A nanobody against a GIY-YIG domain-containing protein

Our target is a GIY-YIG domain-containing protein: MRYSYVYILTNEINTVLYIGVTDNLIKRIYQHKMKVVSGFTSKYNVNKLVYYEIYEDIIEAIKREKQLKNWHREWKINLIKRNNPDFNDLHDSLL

Our starting binder is a 124-residue nanobody: QVQLVESGGGLVQAGGSLKVSCAASGRILRLMGVAWFRQAPGKEREFVSGISVSGSTEYADSVKGRFTISRDNTKNTVSLQMDSLKPEDTAVYYCAASRRLQDPSSDPEDYDYWGQGTQVTVSS

A model of the two together, with the target as the first chain:
């Protein structure tokens, strides 16, 4: 079974949020941390994984990614805080 | 679709021990918060214990100090060691997992995946 993941990254001080989707969460976050993914996250050092969701259907994952990108910042912060109130880097738990 | 499978249930005398385990199809369980719930005949399903992706644990007051939840990422399993068992612990034990929660919740409505359950019977 192949899964899709919707994830949220932030910077060290939790001021910038980035929403992404991938079929390989662990590898993709590593790529962000090593700055091999060019663009917004490498430019602004947005590489701390603070939230993710698991999907069996990529179409549903893409719909969720678009939904979250349209949410107010406060709604995204509240979503993160429900499960990760200290904004810990969840990638450390996946190694 | 993710399928959870419990194992390790059985019959044991009061004061005894059992270990139940939860495995998932595929290797996805390590990415999910996992909880054990139990249901005795005529009662509602109740939270027993949970473990986060990070390894943080929670326990219901009624089992605290007697039960230990653990995660084995090599085997992709979550286990519940149940010591000092009492007749009141008799129930079907279910494991549950959430695609959105890395920390467990005591609310069964927060879980997307459920096993079929394993019977634990504690005789006097």
């Amino acid at each position: 079974m192949r899964y899709s993941y919707v994830y949220i990254l932030t910077n060290e001080i939790n001021t910038v949020l980035y929403i992404g989707v991938t079929d390989n969460l662990i590898k993709r976050i590593y790529q962000h941390k090593m700055k091999v993914v060019s663009g917004f996250t490498s430019k602004y050092n947005v590489n701390k994984l603070v939230y993710y969701e698991i999907y069996e259907d990529i179409i549903e994952a893409i719909k969720r990614e678009k939904q979250l990108k349209n949410w107010h910042r406060e709604w995204k912060i509240n979503l993160i805080k429900r499960n990760n109130p200290d904004f810990n880097d969840l990638h450390d738990s996946l190694l | 679709q993710v399928q959870l499978v419990e194992s390790g249930g059985g019959l044991v005398q009061a004061g005894g021990s059992l270990k139940v385990s939860c495995a998932a199809s595929g290797r996805i369980l390590r990415l999910m918060g996992v909880a054990w719930f139990r249901q005795a005949p005529g009662k509602e399903r109740e939270f027993v214990s949970g473990i986060s992706v990070s390894g943080s644990t929670e326990y219901a007051d009624s089992v605290k100090g007697r039960f230990t939840i653990s995660r084995d990422n090599t085997k992709n399993t979550v286990s519940l060691q149940m010591d000092s068992l009492k007749p009141e612990d008799t129930a079907v034990y279910y494991c549950a997992a959430s695609r959105r929660l890395q920390d467990p919740s005591s609310d069964p409505e927060d879980y997307d995946y459920w096993g079929q359950g394993t019977q634990v019977t504690v005789s006097s």

The site combines target strands carrying Tyr5 and Tyr52 to Ile54, nearby loop residues Tyr3 and Glu56, and helical stretches carrying Arg82, Asn83 and Leu90 to Leu94. The nanobody meets it with all three binding loops, CDR1 to CDR3, and its N-terminus. Numbering is sequential along each chain, with no antibody scheme, and every change is in the binder. All the structures and binding outcomes we will see come from computational prediction, not measurement.

Mutant 1. We begin in CDR3 with p.Asp103Phe. The aspartate meets the target only through a backbone hydrogen bond to Asn83. The change is expected to enhance affinity, and we carry it forward. Phenylalanine keeps that bond and lays its ring against target Asn83 and Asn84, probably covering surface that a small, charged side chain leaves unused.

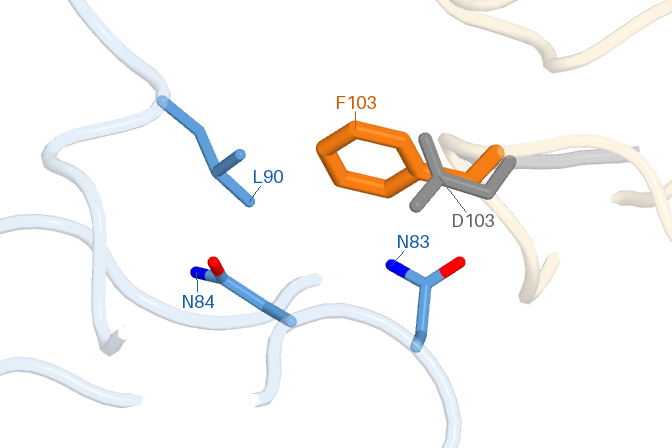
Here is p.Asp103Phe by target Asn83, Asn84 and Leu90, with the old side chain gray, the new one orange and target residues blue. Throughout, dashed lines are the polar contacts of just the one model drawn; some don't hold up in repeat predictions, and the text doesn't count them.

Mutant 2. Next comes p.Arg99Thr, also in CDR3. The arginine rests against target Ile54, and their backbones share a hydrogen bond. The modelled interface improves, so threonine joins the best design so far. Both contacts survive, and binder Arg100 gains a hydrogen bond to target Tyr55. Perhaps a shorter side chain lets the loop settle.

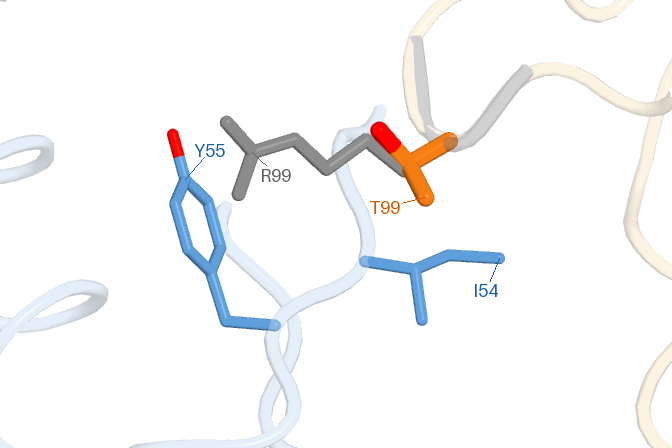
We see p.Arg99Thr beside target Ile54 and Tyr55.

Mutant 3. With p.Leu101Pro we replace a CDR3 leucine that leans on target Asn83. The modelled interface deteriorates sharply, and leucine stays. Proline touches target Tyr52 instead, while binder Gln102 loses its hold on that tyrosine and binder Arg100 its bond to target Tyr55. The rigid ring probably distorts the loop on both sides.

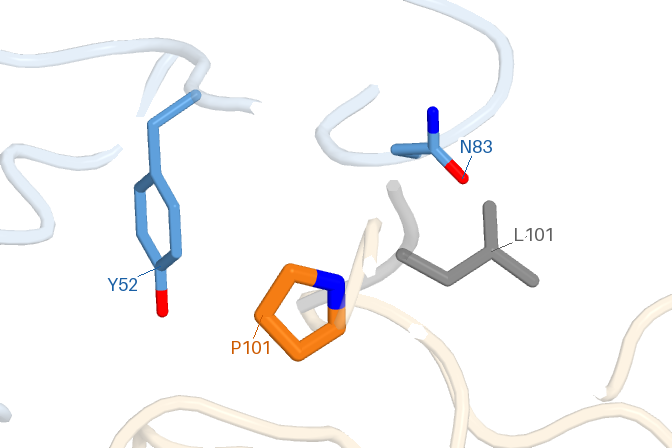
This view shows p.Leu101Pro with target Tyr52 and Asn83.

Mutant 4. In CDR2, p.Val53Thr alters a valine lying against target Ser93. This is expected to reduce affinity greatly, so we keep valine. Threonine forms a hydrogen bond to that serine, but binder Phe103 loses contact with target Asn84. The two side chains have similar shapes, which suggests that burying a hydroxyl here costs more than its bond repays.

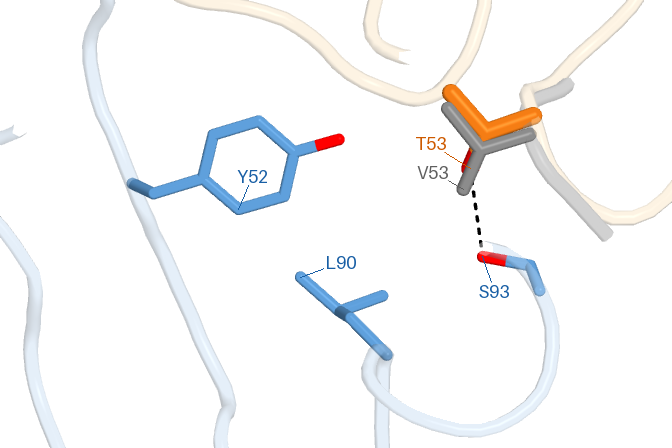
Target Tyr52, Leu90 and Ser93 surround p.Val53Thr.

Mutant 5. Now we pair p.Ile28His with p.Arg30Asp in CDR1. The isoleucine nestles among target Tyr3, Tyr5 and Ile54, and the arginine hydrogen-bonds to the backbone of target Leu94. Predicted affinity falls steeply, and neither change is kept. The mutant cannot be placed reliably, so we have no new contacts to read. Lost hydrophobic packing, the reversed charge, or both could be responsible.

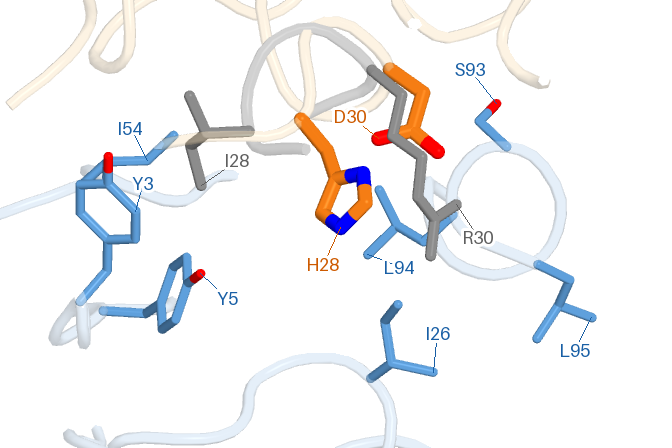
Overlaid on the earlier design's pose, p.Ile28His and p.Arg30Asp appear with target Tyr3, Tyr5, Ile54 and Leu94.

Mutant 6. We combine p.Ser54Leu in CDR2 with p.Tyr113His in CDR3. The serine only grazes target Ser93, while the tyrosine hydrogen-bonds to target Glu56. Together they are expected to enhance affinity, and both enter the best design so far. Leucine reaches target Asn88, Leu90, Asp92 and Ser93, whereas histidine makes no lasting contact. In CDR1, Arg30 gains a bond to the target's Ser93 backbone and Leu31 leaves target Leu94. Leucine's reach is a plausible explanation, though neither change is tested alone.

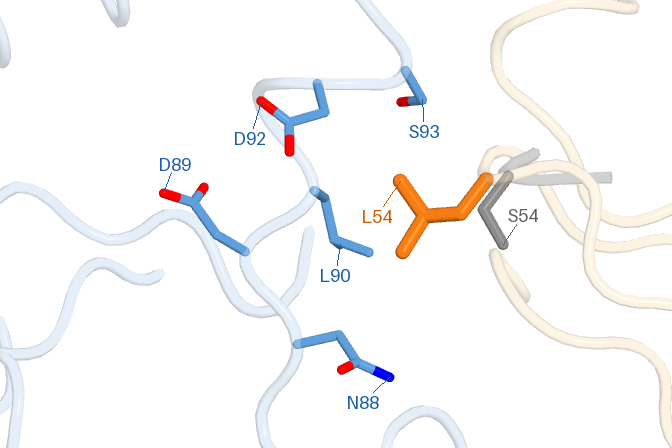
Here p.Ser54Leu faces target Asn88, Leu90, Asp92 and Ser93.

Mutant 7. The pair p.Thr99Arg and p.Phe103Asp restores two starting residues. Threonine sits against target Ile54, and phenylalanine by now spans target Asn83, Asn84, Asn88 and Leu90. The modelled interface deteriorates badly, and we discard the pair. Arginine matches threonine's contacts, but aspartate retains only the backbone bond, and binder Leu101 slips off target Asn83. We may suspect the missing ring, although this mutant cannot separate the two changes.

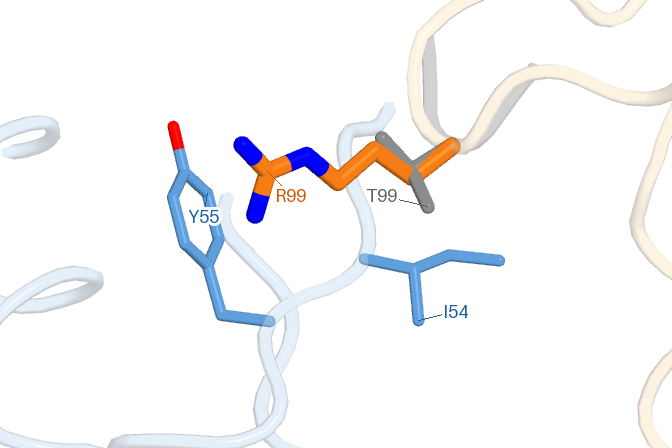
The close-up shows p.Thr99Arg near target Ile54 and Tyr55.

Mutant 8. Further along CDR3, p.Asp107Gly removes a side chain with no stable target contact. Predicted affinity is essentially unchanged, and we stay with aspartate. Glycine makes no lasting contact either, so this position seems to lie outside the working interface.

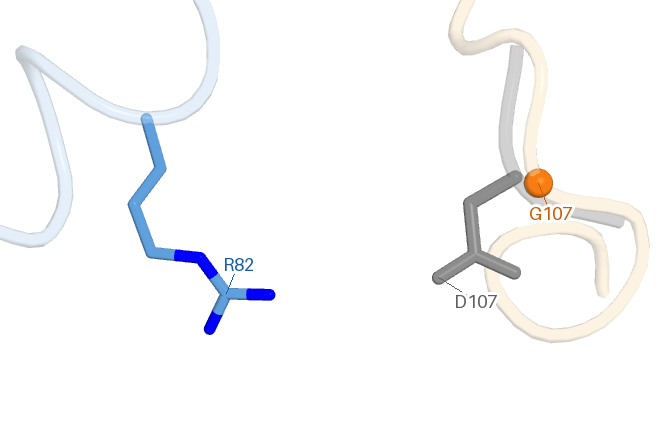
We see p.Asp107Gly together with target Arg82.

Mutant 9. With p.Leu101Gly we return to the leucine against target Asn83. The modelled interface holds about level, and the best design so far stands. Glycine hardly reaches that asparagine, so leucine's packing appears dispensable. Proline's penalty in mutant 3 therefore more likely comes from constraining the backbone.

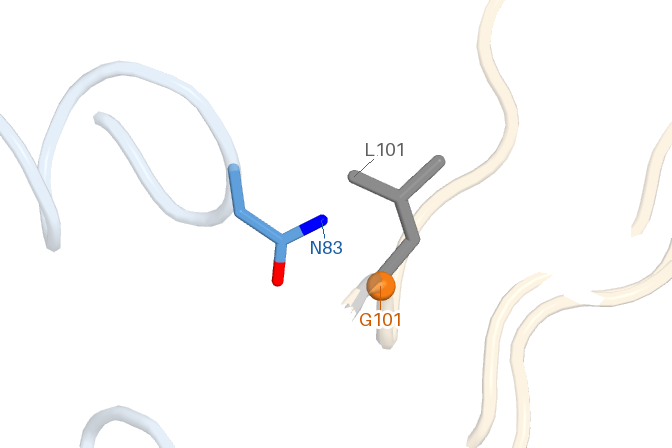
This is p.Leu101Gly next to target Asn83.

Mutant 10. Back in CDR1, we try p.Ile28Thr with p.Leu31Trp. The isoleucine contacts target Tyr3, Tyr5 and Ile54; the leucine lies against target Tyr5 and Tyr52, with a backbone bond to the latter. The pair is expected to reduce affinity severely and is dropped. No dependable binding arrangement emerges. Threonine may be too polar for this patch, or tryptophan too bulky.

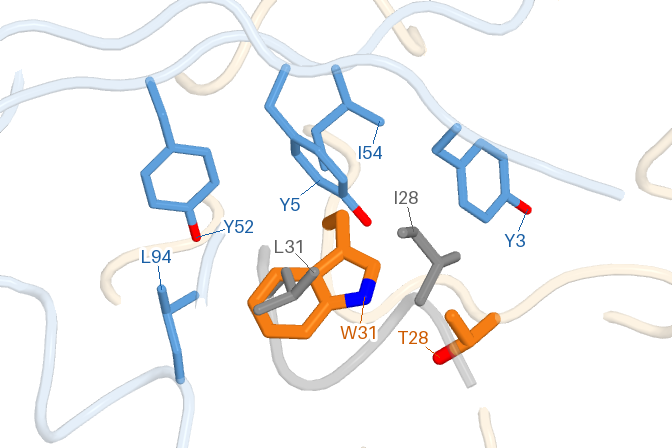
Both p.Ile28Thr and p.Leu31Trp are drawn with target Tyr3, Tyr5, Tyr52 and Ile54.

Mutant 11. Consider p.Gln102Phe with p.Phe103Pro in CDR3. The glutamine hydrogen-bonds to target Asn83 and the Tyr52 backbone, and touches Tyr52 and Leu90; the phenylalanine covers the target's Asn83 to Leu90 patch. The modelled interface deteriorates markedly, so both originals remain. The new residues lie against target Arg82, glutamine's side-chain bonds vanish, and binder Val53 leaves target Ser93. The binder seems to shift, perhaps partly because proline has no backbone hydrogen to donate.

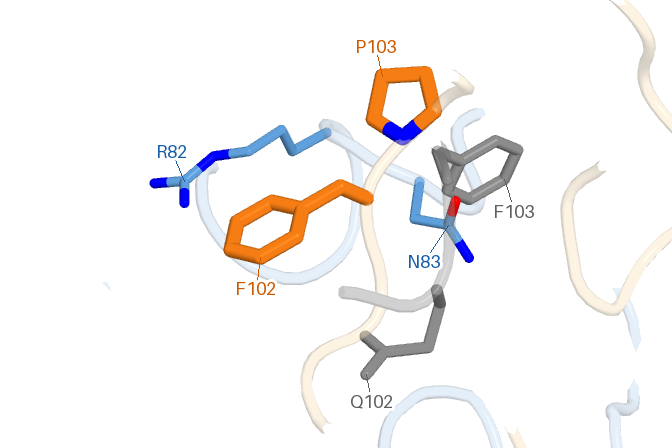
With the old binder laid onto the new pose, p.Gln102Phe and p.Phe103Pro appear by target Arg82 and Asn83.

Mutant 12. On its own, p.Leu31Gly strips away the CDR1 side chain lying against target Tyr5 and Tyr52. This is expected to reduce affinity, and we retain leucine. The backbone bond to target Tyr52 persists, but the packing goes, as do binder Arg30's bonds to target Ser93 and Leu94. Leucine probably both fills space and steadies the loop.

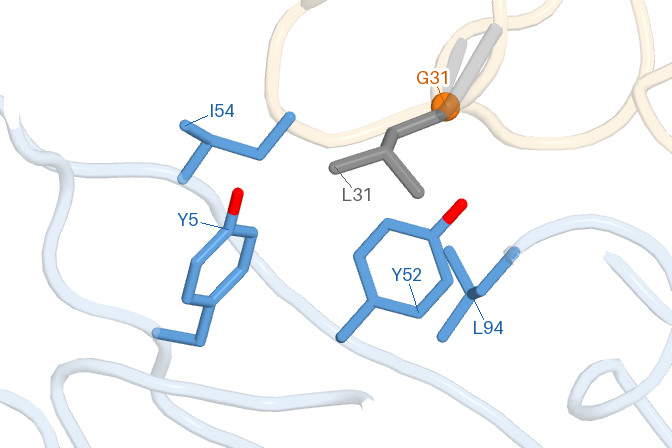
Here is p.Leu31Gly among target Tyr5, Tyr52, Ile54 and Leu94.

Mutant 13. Now take p.Gln102Tyr and p.Phe103His, replacing the glutamine that bridges target Tyr52 and Asn83 and the ring that covers Asn83, Asn84, Asn88 and Leu90. Predicted affinity drops a long way, and we keep neither. Tyrosine contacts target Tyr51, Tyr52, Asn83 and Leu90 and bonds to the Tyr52 backbone, but lacks glutamine's side-chain bond to Asn83. Histidine merely brushes that asparagine. Apparently the added packing cannot offset these losses.

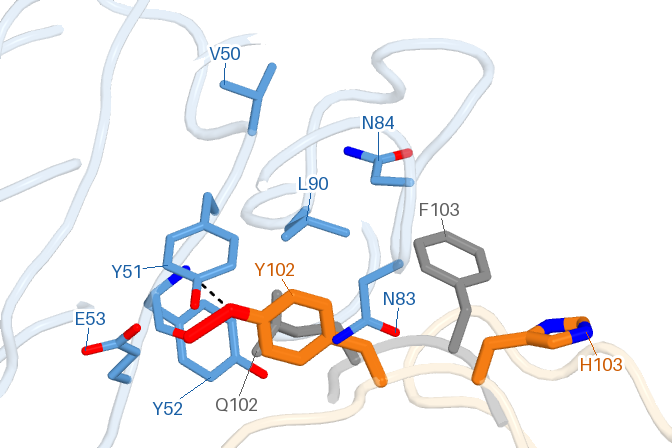
Target Tyr51, Tyr52, Asn83, Asn84 and Leu90 frame p.Gln102Tyr and p.Phe103His.

Mutant 14. With p.Leu31Pro we revisit the leucine against target Tyr5 and Tyr52. The modelled interface deteriorates greatly, and leucine again stays. Proline keeps the backbone bond and touches target Tyr52 and Ile54, but misses Tyr5, as glycine does. Its heavier penalty may reflect backbone strain, which the contacts alone do not reveal.

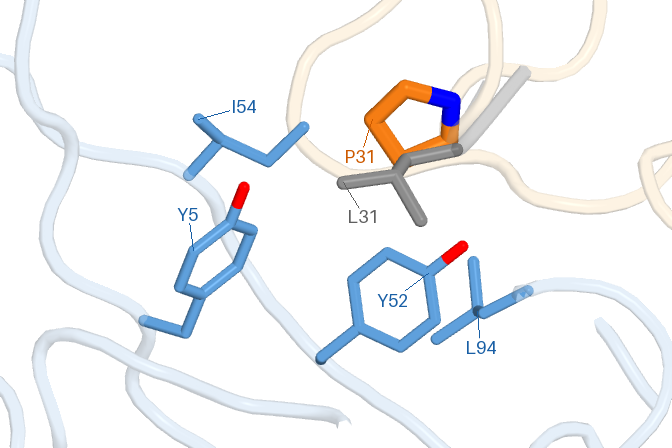
We see p.Leu31Pro with target Tyr5, Tyr52 and Ile54.

Mutant 15. We pair p.Arg30Ile in CDR1 with p.Val53Asn in CDR2. The arginine bonds to the backbone at target Ser93 and Leu94, and the valine rests on Ser93. A large loss of affinity is expected, so both changes are set aside. Isoleucine scarcely meets target Leu94, and binder Met32 leaves target Ile54. Asparagine hydrogen-bonds to target Tyr52, Leu90 and Ser93. As in mutant 4, polarity here may be costly, but so may losing arginine.

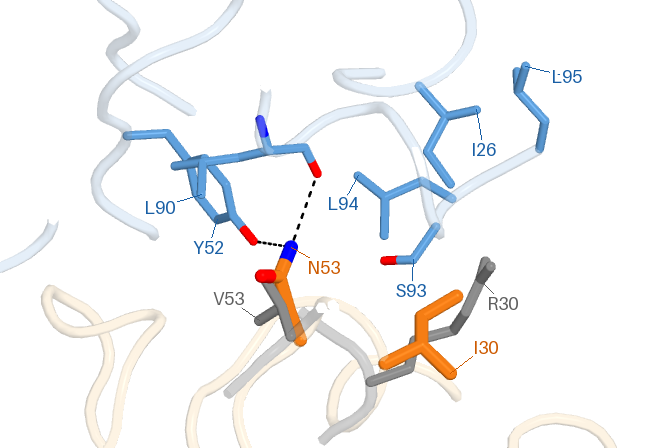
This view places p.Arg30Ile and p.Val53Asn by target Tyr52, Leu90, Ser93 and Leu94.

Mutant 16. In CDR3, p.Thr99Gly removes the side chain touching target Ile54. Expected affinity is much the same, and threonine remains. Glycine preserves the bond between the backbones, though binder Gln102 loses a bond to target Asn83. The gain in mutant 2 thus probably owes more to removing arginine than to adding threonine.

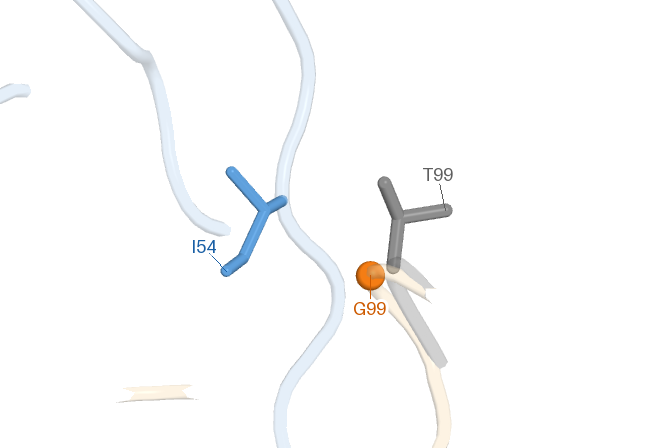
Here p.Thr99Gly lies alongside target Ile54.

Mutant 17. We try p.Leu54Gln in CDR2 with p.Asp107Asn in CDR3. The leucine contacts target Asn88, Leu90, Asp92 and Ser93, while the aspartate has no regular partner. The modelled interface is about as good as before, and the best design so far stands. Glutamine touches target Leu90 and hydrogen-bonds to Asn88 and the Asp89 backbone; the new asparagine stays unengaged. Polar bonds can apparently substitute for some packing here.

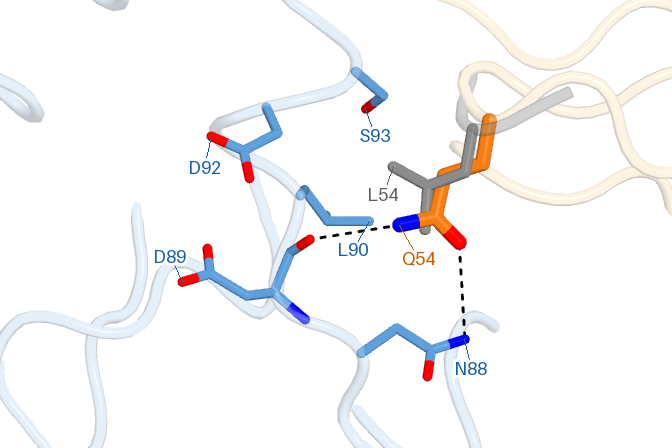
The change p.Leu54Gln is shown with target Asn88, Asp89, Leu90, Asp92 and Ser93.

Mutant 18. Here p.Phe103Asp comes alone, replacing the ring across target Asn83, Asn84, Asn88 and Leu90. It is expected to reduce affinity sharply, so phenylalanine stays. Aspartate engages only target Asn83, and binder Arg30 and Leu54 lose contact with target Ser93 and Asp92, respectively. This change could by itself account for mutant 7.

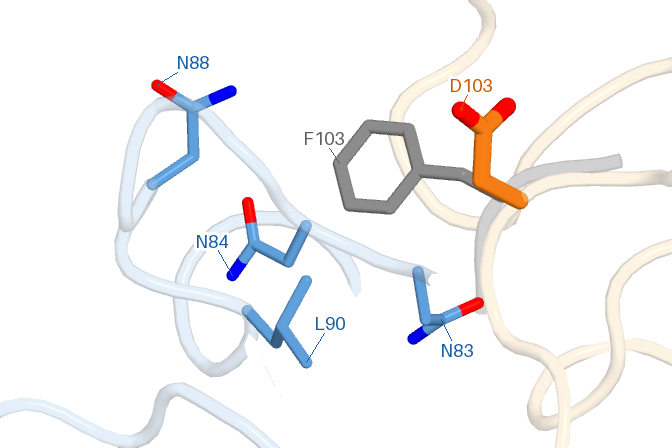
We see p.Phe103Asp by target Asn83, Asn84, Asn88 and Leu90.

The best design overall is mutant 6, carrying p.Ser54Leu, p.Arg99Thr, p.Asp103Phe and p.Tyr113His. Its interface is modelled with confidence, and its predicted affinity is far above the starting binder's.

Here is its sequence: QVQLVESGGGLVQAGGSLKVSCAASGRILRLMGVAWFRQAPGKEREFVSGISVLGSTEYADSVKGRFTISRDNTKNTVSLQMDSLKPEDTAVYYCAASTRLQFPSSDPEDYDHWGQGTQVTVSS

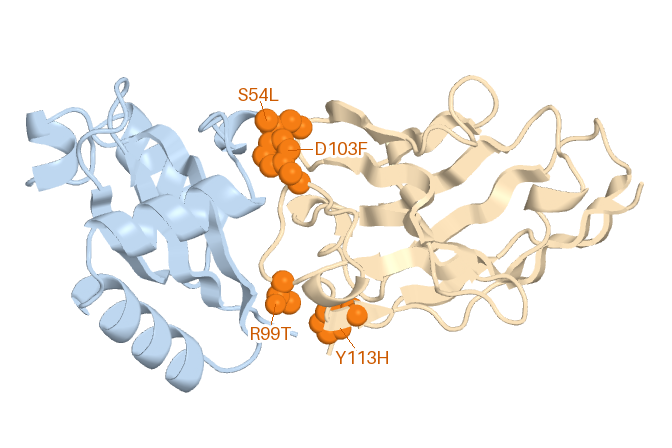
The final complex shows the target in pale blue, the binder in pale orange and side chains differing from the start as orange spheres.

So what does this target want? In the binder's CDR3, the predictions favor phenylalanine at 103, covering target Asn83 through Leu90, and a small residue at 99, whose backbone pairs with target Ile54. They also favor retaining Gln102 between target Tyr52 and Asn83, though it is only changed alongside its neighbor. Binder Arg100 and Asp110 form salt bridges with target Glu53 and Arg82, but go untested.

In CDR1, the predictions favor Leu31 against the target's tyrosines and, on evidence from paired changes, hydrophobic Ile28 beside it and Arg30 reaching the target backbone. In CDR2, they favor nonpolar Val53 and a longer side chain at 54, either leucine or glutamine. Binder positions 101 and 107 tolerate glycine. The predictions argue against proline at 31 or 101, glycine at 31, aspartate at 103, and polar residues at 53, even when these bring new hydrogen bonds.